# Side-chain swaps in a minibinder against a polymer-forming cytoskeletal protein

A lysine near the end of the target chain meets the starting binder in two ways, through a backbone hydrogen bond and a salt bridge. The target is a polymer-forming cytoskeletal protein from Candidatus Pelagibacteraceae, and the binder has 79 residues.

Target sequence: MSSSNSLLLSDVELKGKITEKDDIILGCKFDGNIVASKVNVSDSAIINGDINANEIEVNGKINGSLAAKKVKINSGCNFEGDVVGESISIQEGANIKIQALTKKGV

Starting binder: DSEYGKLNLEMYREGGITYLTIETDEEDEKDFKKLAKQIAKIPDKMFDAIMKAFRKMRKSGKKSATLEFDSKNRLIKLD

Structure prediction before any mutation:
């Protein structure tokens, strides 16, 4: 298993679909769909579209839908849209306007 | 649908105050408690404040509440 991260720098604007087997750190402006094992939306990233992963950590700006088992929404981020998760953590200092759906425990 | 709980959230900070608005159609406290546990970060203070807000919503018949927290995440207002 590769532990190397894919890194997209903040001066890049991309559109389309990103599929990564492992982890990706997003630092760019991206419009479209992202699929990975773990996605880190860094504080410089601006994402419009959908992210599907096992884990998503949000420090930047997102307008769209997040789906993961574990979602962390950190202080300083801006997130508007939908999130579906088994565990959704929201830190104080996050700026959000979201509809959160989470699976009820058995 | 019955396997997922839904909670609408708006949160922002202004002037050192954290404003949190929650909105839910959940009517049962036990179901809401499970939903809130899965969404709220581990801090027990925020969880307790959200449960107080839910009970107030149930008592008043409202589906939403606004909470204000100070810079140390202490609940200072619940509407």
């Amino acid at each position: 298993m590769s532990s190397s991260n894919s890194l997209l720098l903040s001066d890049v604007e991309l559109k389309g679909k990103i599929t990564e087997k492992d982890d990706i750190i997003l630092g760019c402006k991206f419009d479209g769909n992202i699929v990975a094992s773990k996605v880190n939306v860094s504080d410089s990233a601006i994402i419009n579209g959908d992210i599907n992963a096992n884990e998503i950590e949000v420090n930047g700006k997102i307008n769209g839908s997040l789906a993961a088992k574990k979602v962390k929404i950190n202080s300083g981020c801006n997130f508007e849209g939908d999130v579906v998760g088994e565990s959704i953590s929201i830190q104080e200092g996050a700026n959000i306007k979201i509809q959160a759906l989470t699976k009820k425990g058995v | 649908d019955s396997e997922y709980g839904k909670l609408n959230l708006e949160m922002y900070r202004e002037g050192g105050i954290t404003y949190l608005t929650i909105e839910t159609d959940e009517e049962d406290e036990k179901d809401f408690k499970k939903l809130a546990k899965q969404i709220a970060k581990i801090p027990d203070k925020m969880f307790d404040a959200i449960m107080k807000a839910f009970r107030k919503m149930r008592k008043s018949g409202k589906k939403s509440a606004t909470l204000e927290f100070d810079s140390k995440n202490r609940l200072i207002k619940l509407d």

All structures and binding outcomes here are computed predictions, not measurements. Each variant is compared with the parent sequence, the best design so far. Residues numbered above 79 belong to the target.

## S2Y/Y4H

Binder loop residue Ser2 grazes target Lys104, while Tyr4, in the first strand, rests against Leu101, Thr102 and Lys103. Does S2Y/Y4H damage the interface?

Result: Yes, predicted binding suffers greatly, and no reliable pose emerges. Losing tyrosine's broad ring may be responsible, though neither swap is isolated.

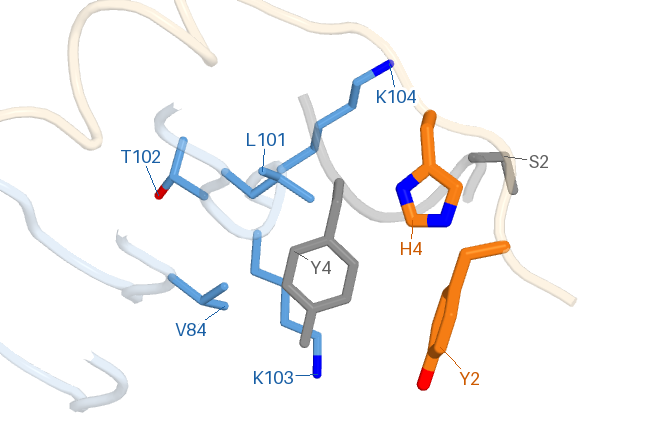
S2Y/Y4H overlaid on the parent's pose, with old side chains gray, new ones orange and target residues, including Leu101 to Lys104, blue. In every panel, a dashed line is a polar contact in that particular model; only those that persist from model to model count as bonds in the text.

## Y4Q/Q38H

Tyr4 changes again, alongside helix residue Gln38, which touches target Thr102 and hydrogen-bonds to the backbones of Ile88 and Lys103. Which way does binding move?

Result: Sharply downward in the prediction, with no dependable placement. Both variants lacking Tyr4 fare badly, suggesting that its packing matters.

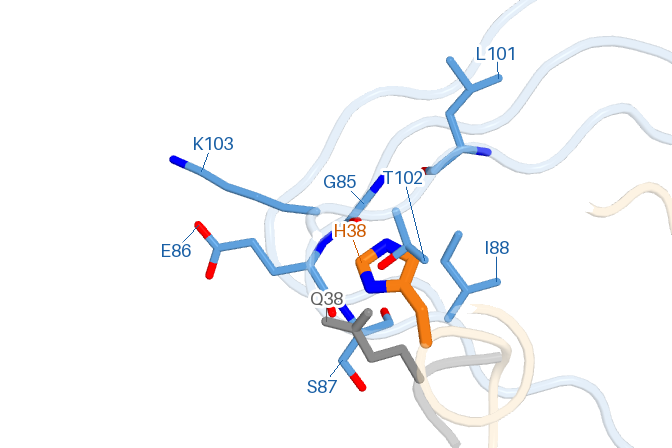
Q38H overlaid on the parent's pose, near target Ile88, Thr102 and Lys103.

## I39Y

The binder's helix residue Ile39 nestles against target Ile88, Ala100 and Thr102. Does I39Y improve complementarity?

Result: No, predicted binding worsens, and the pose becomes uncertain. Tyrosine may be too bulky for this largely nonpolar patch.

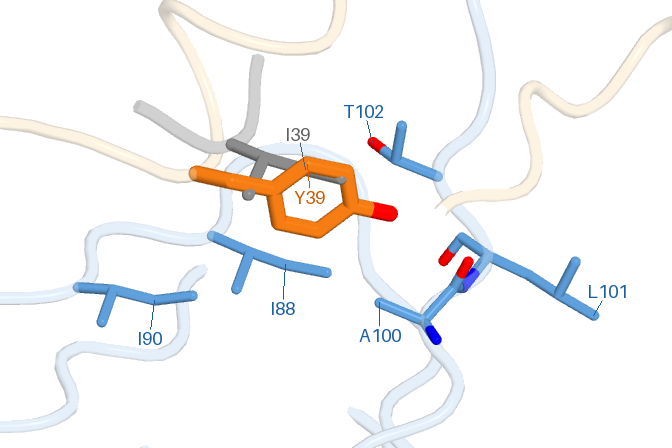
I39Y among target Ile88, Ala100 and Thr102.

## K6I/E10Q

Along the binder's strand, Lys6 lies against target Gln99 and Leu101, and Glu10 against Lys97. Does K6I/E10Q harm the interface?

Result: No, binding is expected to hold. Both replacements keep the same partners, so neither charge appears essential.

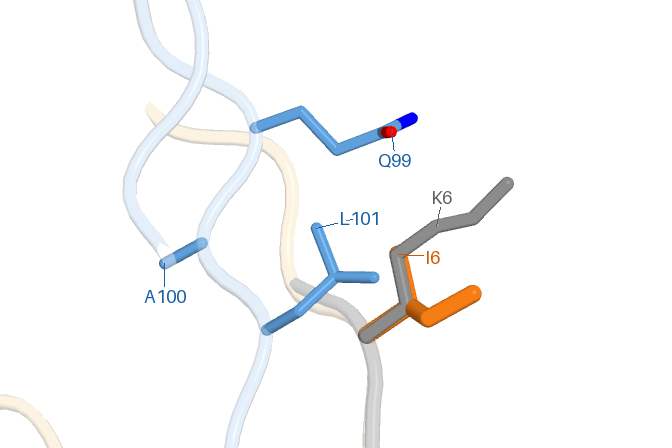
K6I beside target Gln99 and Leu101.

## Y12F/K41E

Binder strand residue Tyr12 brushes target Ala94 and Asn95, and loop residue Lys41 skims Ser89 and Ile90. In which direction does binding shift?

Result: Neither, as modelled. Phe12 stays peripheral and Glu41 settles against Ser89, while Ile39 loses contact with Thr102. These small changes may offset each other.

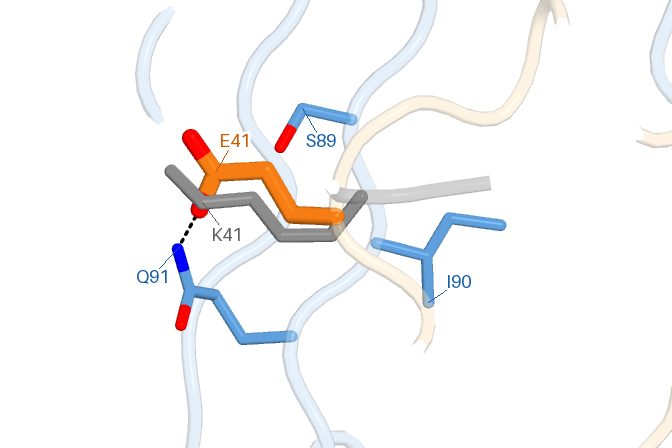
K41E near target Ser89, Ile90 and Gln91.

## E10Q

This swap alone removes the binder's negative charge beside target Lys97. Does it improve the fit?

Result: No, predicted binding is about the same. Gln10 still meets Lys97, although Ile39 slips from Thr102. Position 10 seems to contribute little through charge.

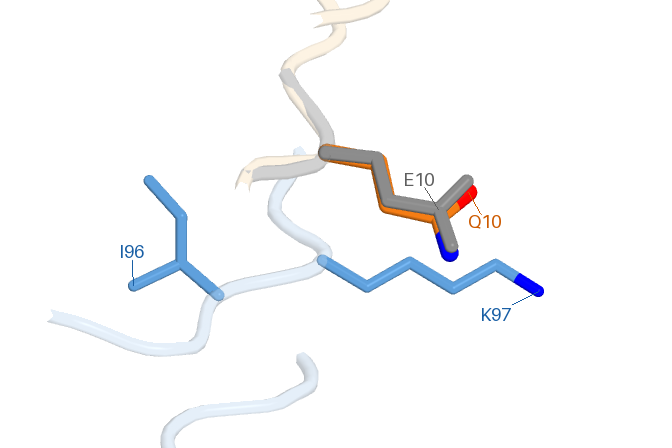
E10Q beside target Ile96 and Lys97.

## R13P

Binder strand residue Arg13 lightly touches target Glu92, Gly93 and Asn95. Does proline here damage the interface?

Result: No, computed binding holds. Pro13 rests on Gly93, and Ile39 again loses Thr102. Proline may be tolerated because it lies beyond the stretch paired with the target's backbone.

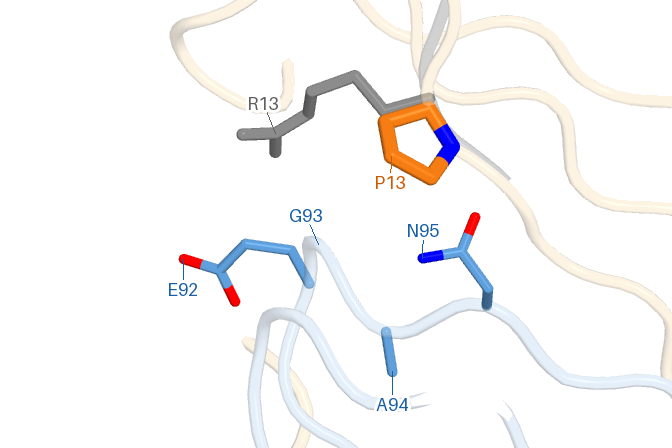
R13P near target Glu92 to Asn95.

## G5S/M11I

In the binder's strand, Gly5 and Met11 form backbone hydrogen bonds with target Thr102 and Ile96, respectively. Met11 also presses against Ala94 and Ile96. Which way does G5S/M11I take binding?

Result: Downward: predicted binding deteriorates. The backbone bonds survive, but Ile11 misses Ala94, and binder Glu26 loses its salt bridge to Lys104. Either loss could contribute.

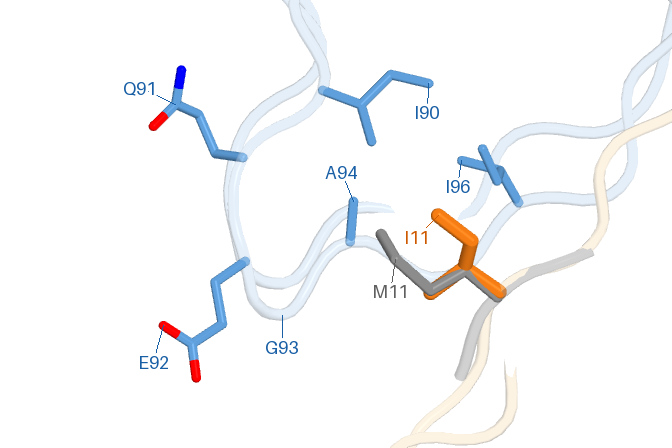
M11I near target Ala94 and Ile96.

## K6R

Binder Lys6 lies across target Gln99 and Leu101. Does arginine improve complementarity?

Result: Yes, predicted binding improves, and K6R enters the parent sequence. Arg6 has the same partners, so the contacts do not explain the gain. Its broad guanidinium group may cover them better than lysine or isoleucine can.

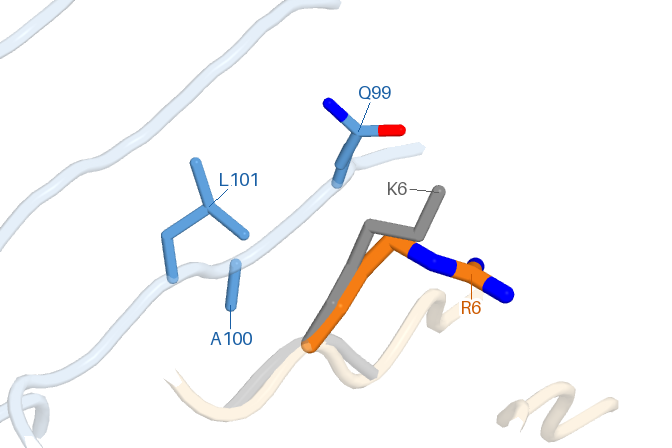
K6R beside target Gln99 and Leu101.

## K41D/I42L

In the new parent's loop, Lys41 leans on target Ser89 and Ile42 on Ile90. Does K41D/I42L hurt the interface?

Result: No, binding is predicted to benefit, and both swaps carry forward. Asp41 touches and hydrogen-bonds to Ser89 and pairs with the backbone of Ile90. Leu42 and Pro43 meet Glu92, although Gln38 loses hydrogen bonds to Glu86 and Thr102. Together, the swaps seem to seat the loop better.

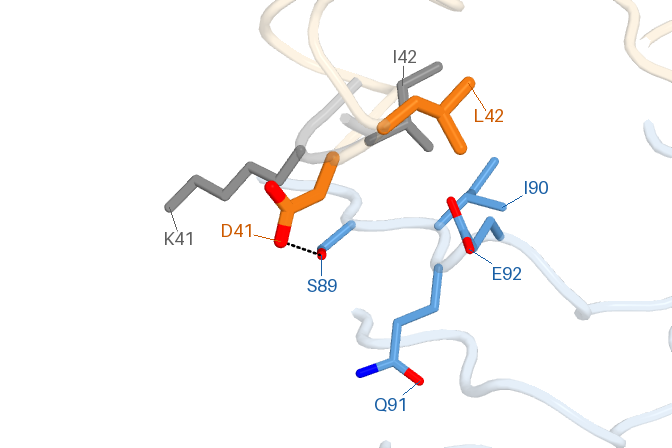
K41D/I42L along target Ser89 to Glu92.

## A40L/D41G

Binder loop residue Ala40 only just reaches target Ile88 and Ile90, while Asp41 bonds to Ser89 and Ile90. Which way does binding go?

Result: Upward: modelled binding improves, and both swaps join the parent sequence. Leu40 covers Ile90, Gly41 gives up Ser89 but keeps the backbone bond, and binder Leu9 gains contact with Ile96. Added hydrophobic packing, glycine's flexibility or both may help.

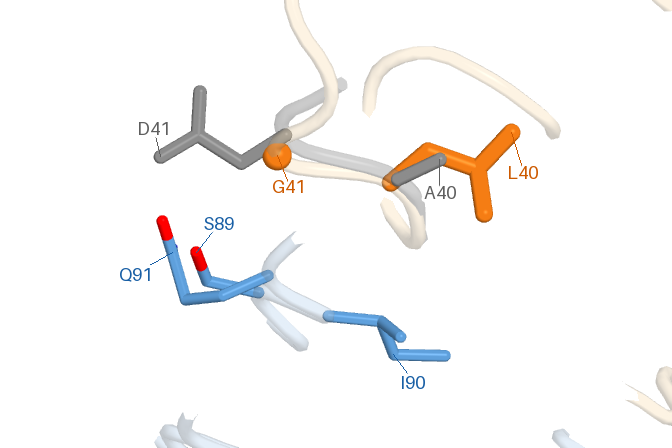
A40L/D41G beside target Ser89, Ile90 and Gln91.

## N8P

Binder Asn8 sits mid-strand against target Gln99. Does proline improve the fit?

Result: No, predicted binding worsens. Pro8 merely grazes Ile98 and Gln99, Arg6 trades packing for a hydrogen bond with Gln99, and Leu9 reaches Ile90. Proline's constrained backbone probably distorts the paired strand.

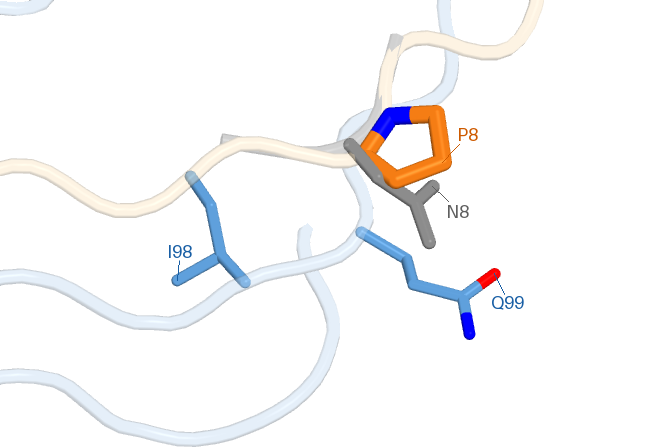
N8P near target Ile98 and Gln99.

## Q38Y/L42H

Binder Gln38 pairs with the backbone of target Ile88 and touches Thr102, while Leu42 lies against Gln91 and Glu92. Does Q38Y/L42H damage the interface?

Result: Yes, predicted binding suffers badly. Tyr38 keeps both contacts, but His42 finds no lasting partner and Pro43 leaves Glu92. This suggests a loosened loop, though either swap could be responsible.

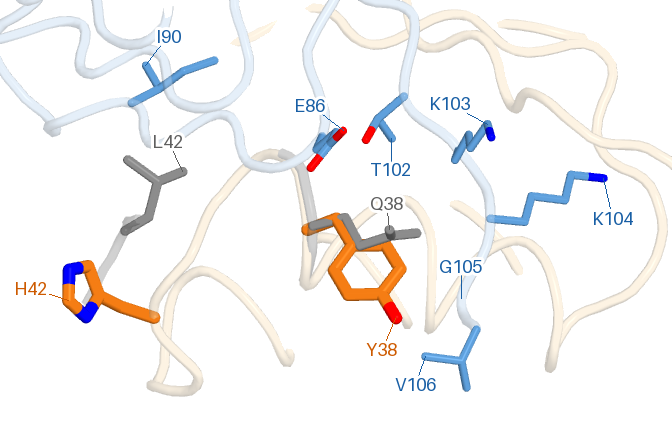
Q38Y/L42H with target Glu86, Ile90 and Thr102 to Val106.

## I39F/G41K

Binder Ile39 contacts target Ile88, Ala100 and Thr102, and both it and Gly41 form backbone bonds with Ile90. In which direction does binding move?

Result: Downward, by prediction. Those contacts persist and Lys41 adds Ser89, but Gln38 exchanges its Ile88 backbone bond for bonds to Glu86 and Thr102. Arg6 also loses packing with Gln99, and Leu42 with Gln91. The extra bulk may displace neighbouring residues.

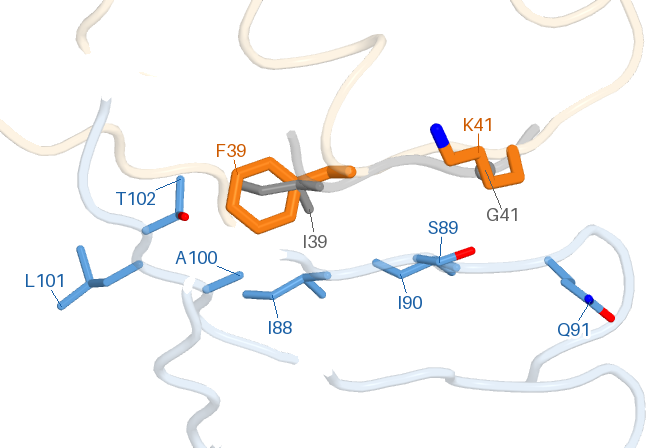
I39F/G41K near target Ile88 to Gln91, Ala100 and Thr102.

## L7Q/E26R

Binder strand residue Leu7 pairs with the backbone of target Ala100, and loop residue Glu26 forms the salt bridge to Lys104. Does L7Q/E26R improve complementarity?

Result: No, computed binding worsens greatly. Gln7 keeps its bond, but Arg26 has no stable partner. The backbone bonds from Glu3 to Lys104 and Gln38 to Ile88 disappear, as does Leu9's contact with Ile96. Charge repulsion and a polar residue at position 7 are both plausible causes.

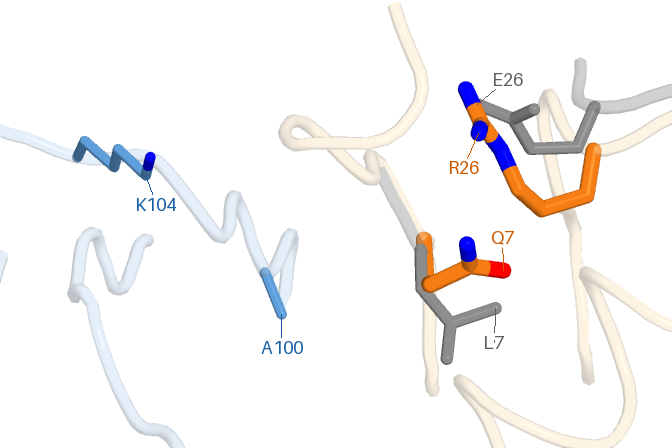
L7Q/E26R with target Ala100 and Lys104.

## L7W/R13V

Binder Leu7 bonds to target Ala100, while Arg13 just brushes Asn95. Does L7W/R13V harm the interface?

Result: Yes, binding is expected to suffer severely. Trp7 retains the backbone bond and Val13 stays marginal, but Ile39 loses Ala100 and Leu42 loses Gln91. Since position 13 tolerates proline in an earlier parent, crowding by tryptophan is the likelier cause.

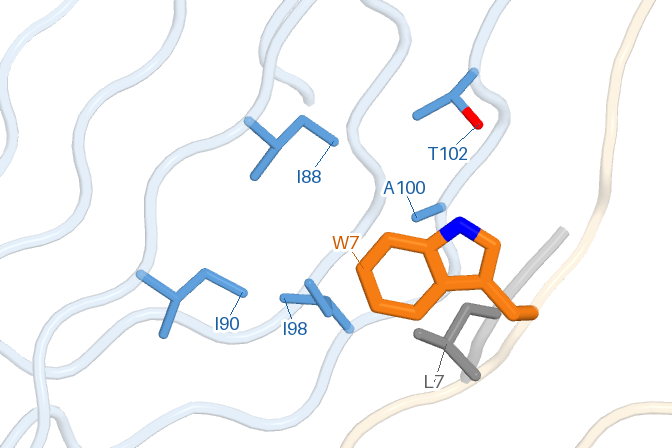
L7W among target Ile88, Ile90, Ile98, Ala100 and Thr102.

## K6R/A40L/K41G/I42L

The best design overall carries these swaps and is predicted to bind far better than the start, with a confidently modelled interface.

Final binder: DSEYGRLNLEMYREGGITYLTIETDEEDEKDFKKLAKQILGLPDKMFDAIMKAFRKMRKSGKKSATLEFDSKNRLIKLD

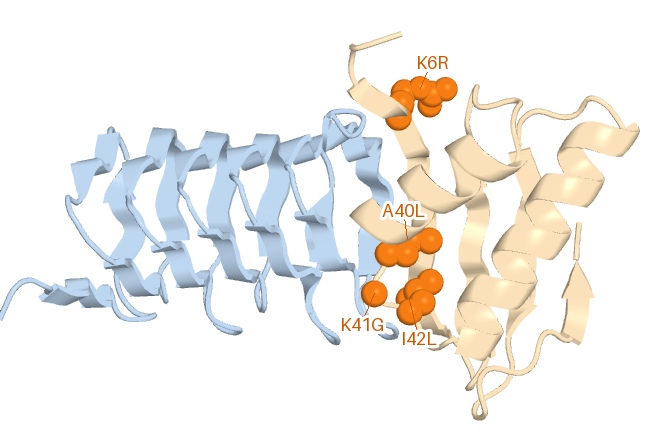
The final complex, with the target pale blue, the binder pale orange and side chains that differ from the start as orange spheres.

## What does this target want from a binder?

The predictions favor backbone pairing on two fronts: binder residues 3 to 11 along target Ile96 to Lys104, and binder residues 38, 39 and 41 along Ile88 and Ile90. On the first, they favor arginine at 6, with aromatic Tyr4, small Gly5, nonpolar Leu7, Leu9 and Met11, and acidic Glu26 facing Lys104. On the second, they favor aliphatic Ile39 followed by Leu40, Gly41 and Leu42. Many of these preferences rest on paired swaps, and Leu9 on contacts alone.

Binder positions 10, 12 and 13 appear tolerant. The predictions argue against proline within the paired strand and, less directly, against aromatic bulk at 7 or 39, loss of Tyr4 and a positive charge at 26.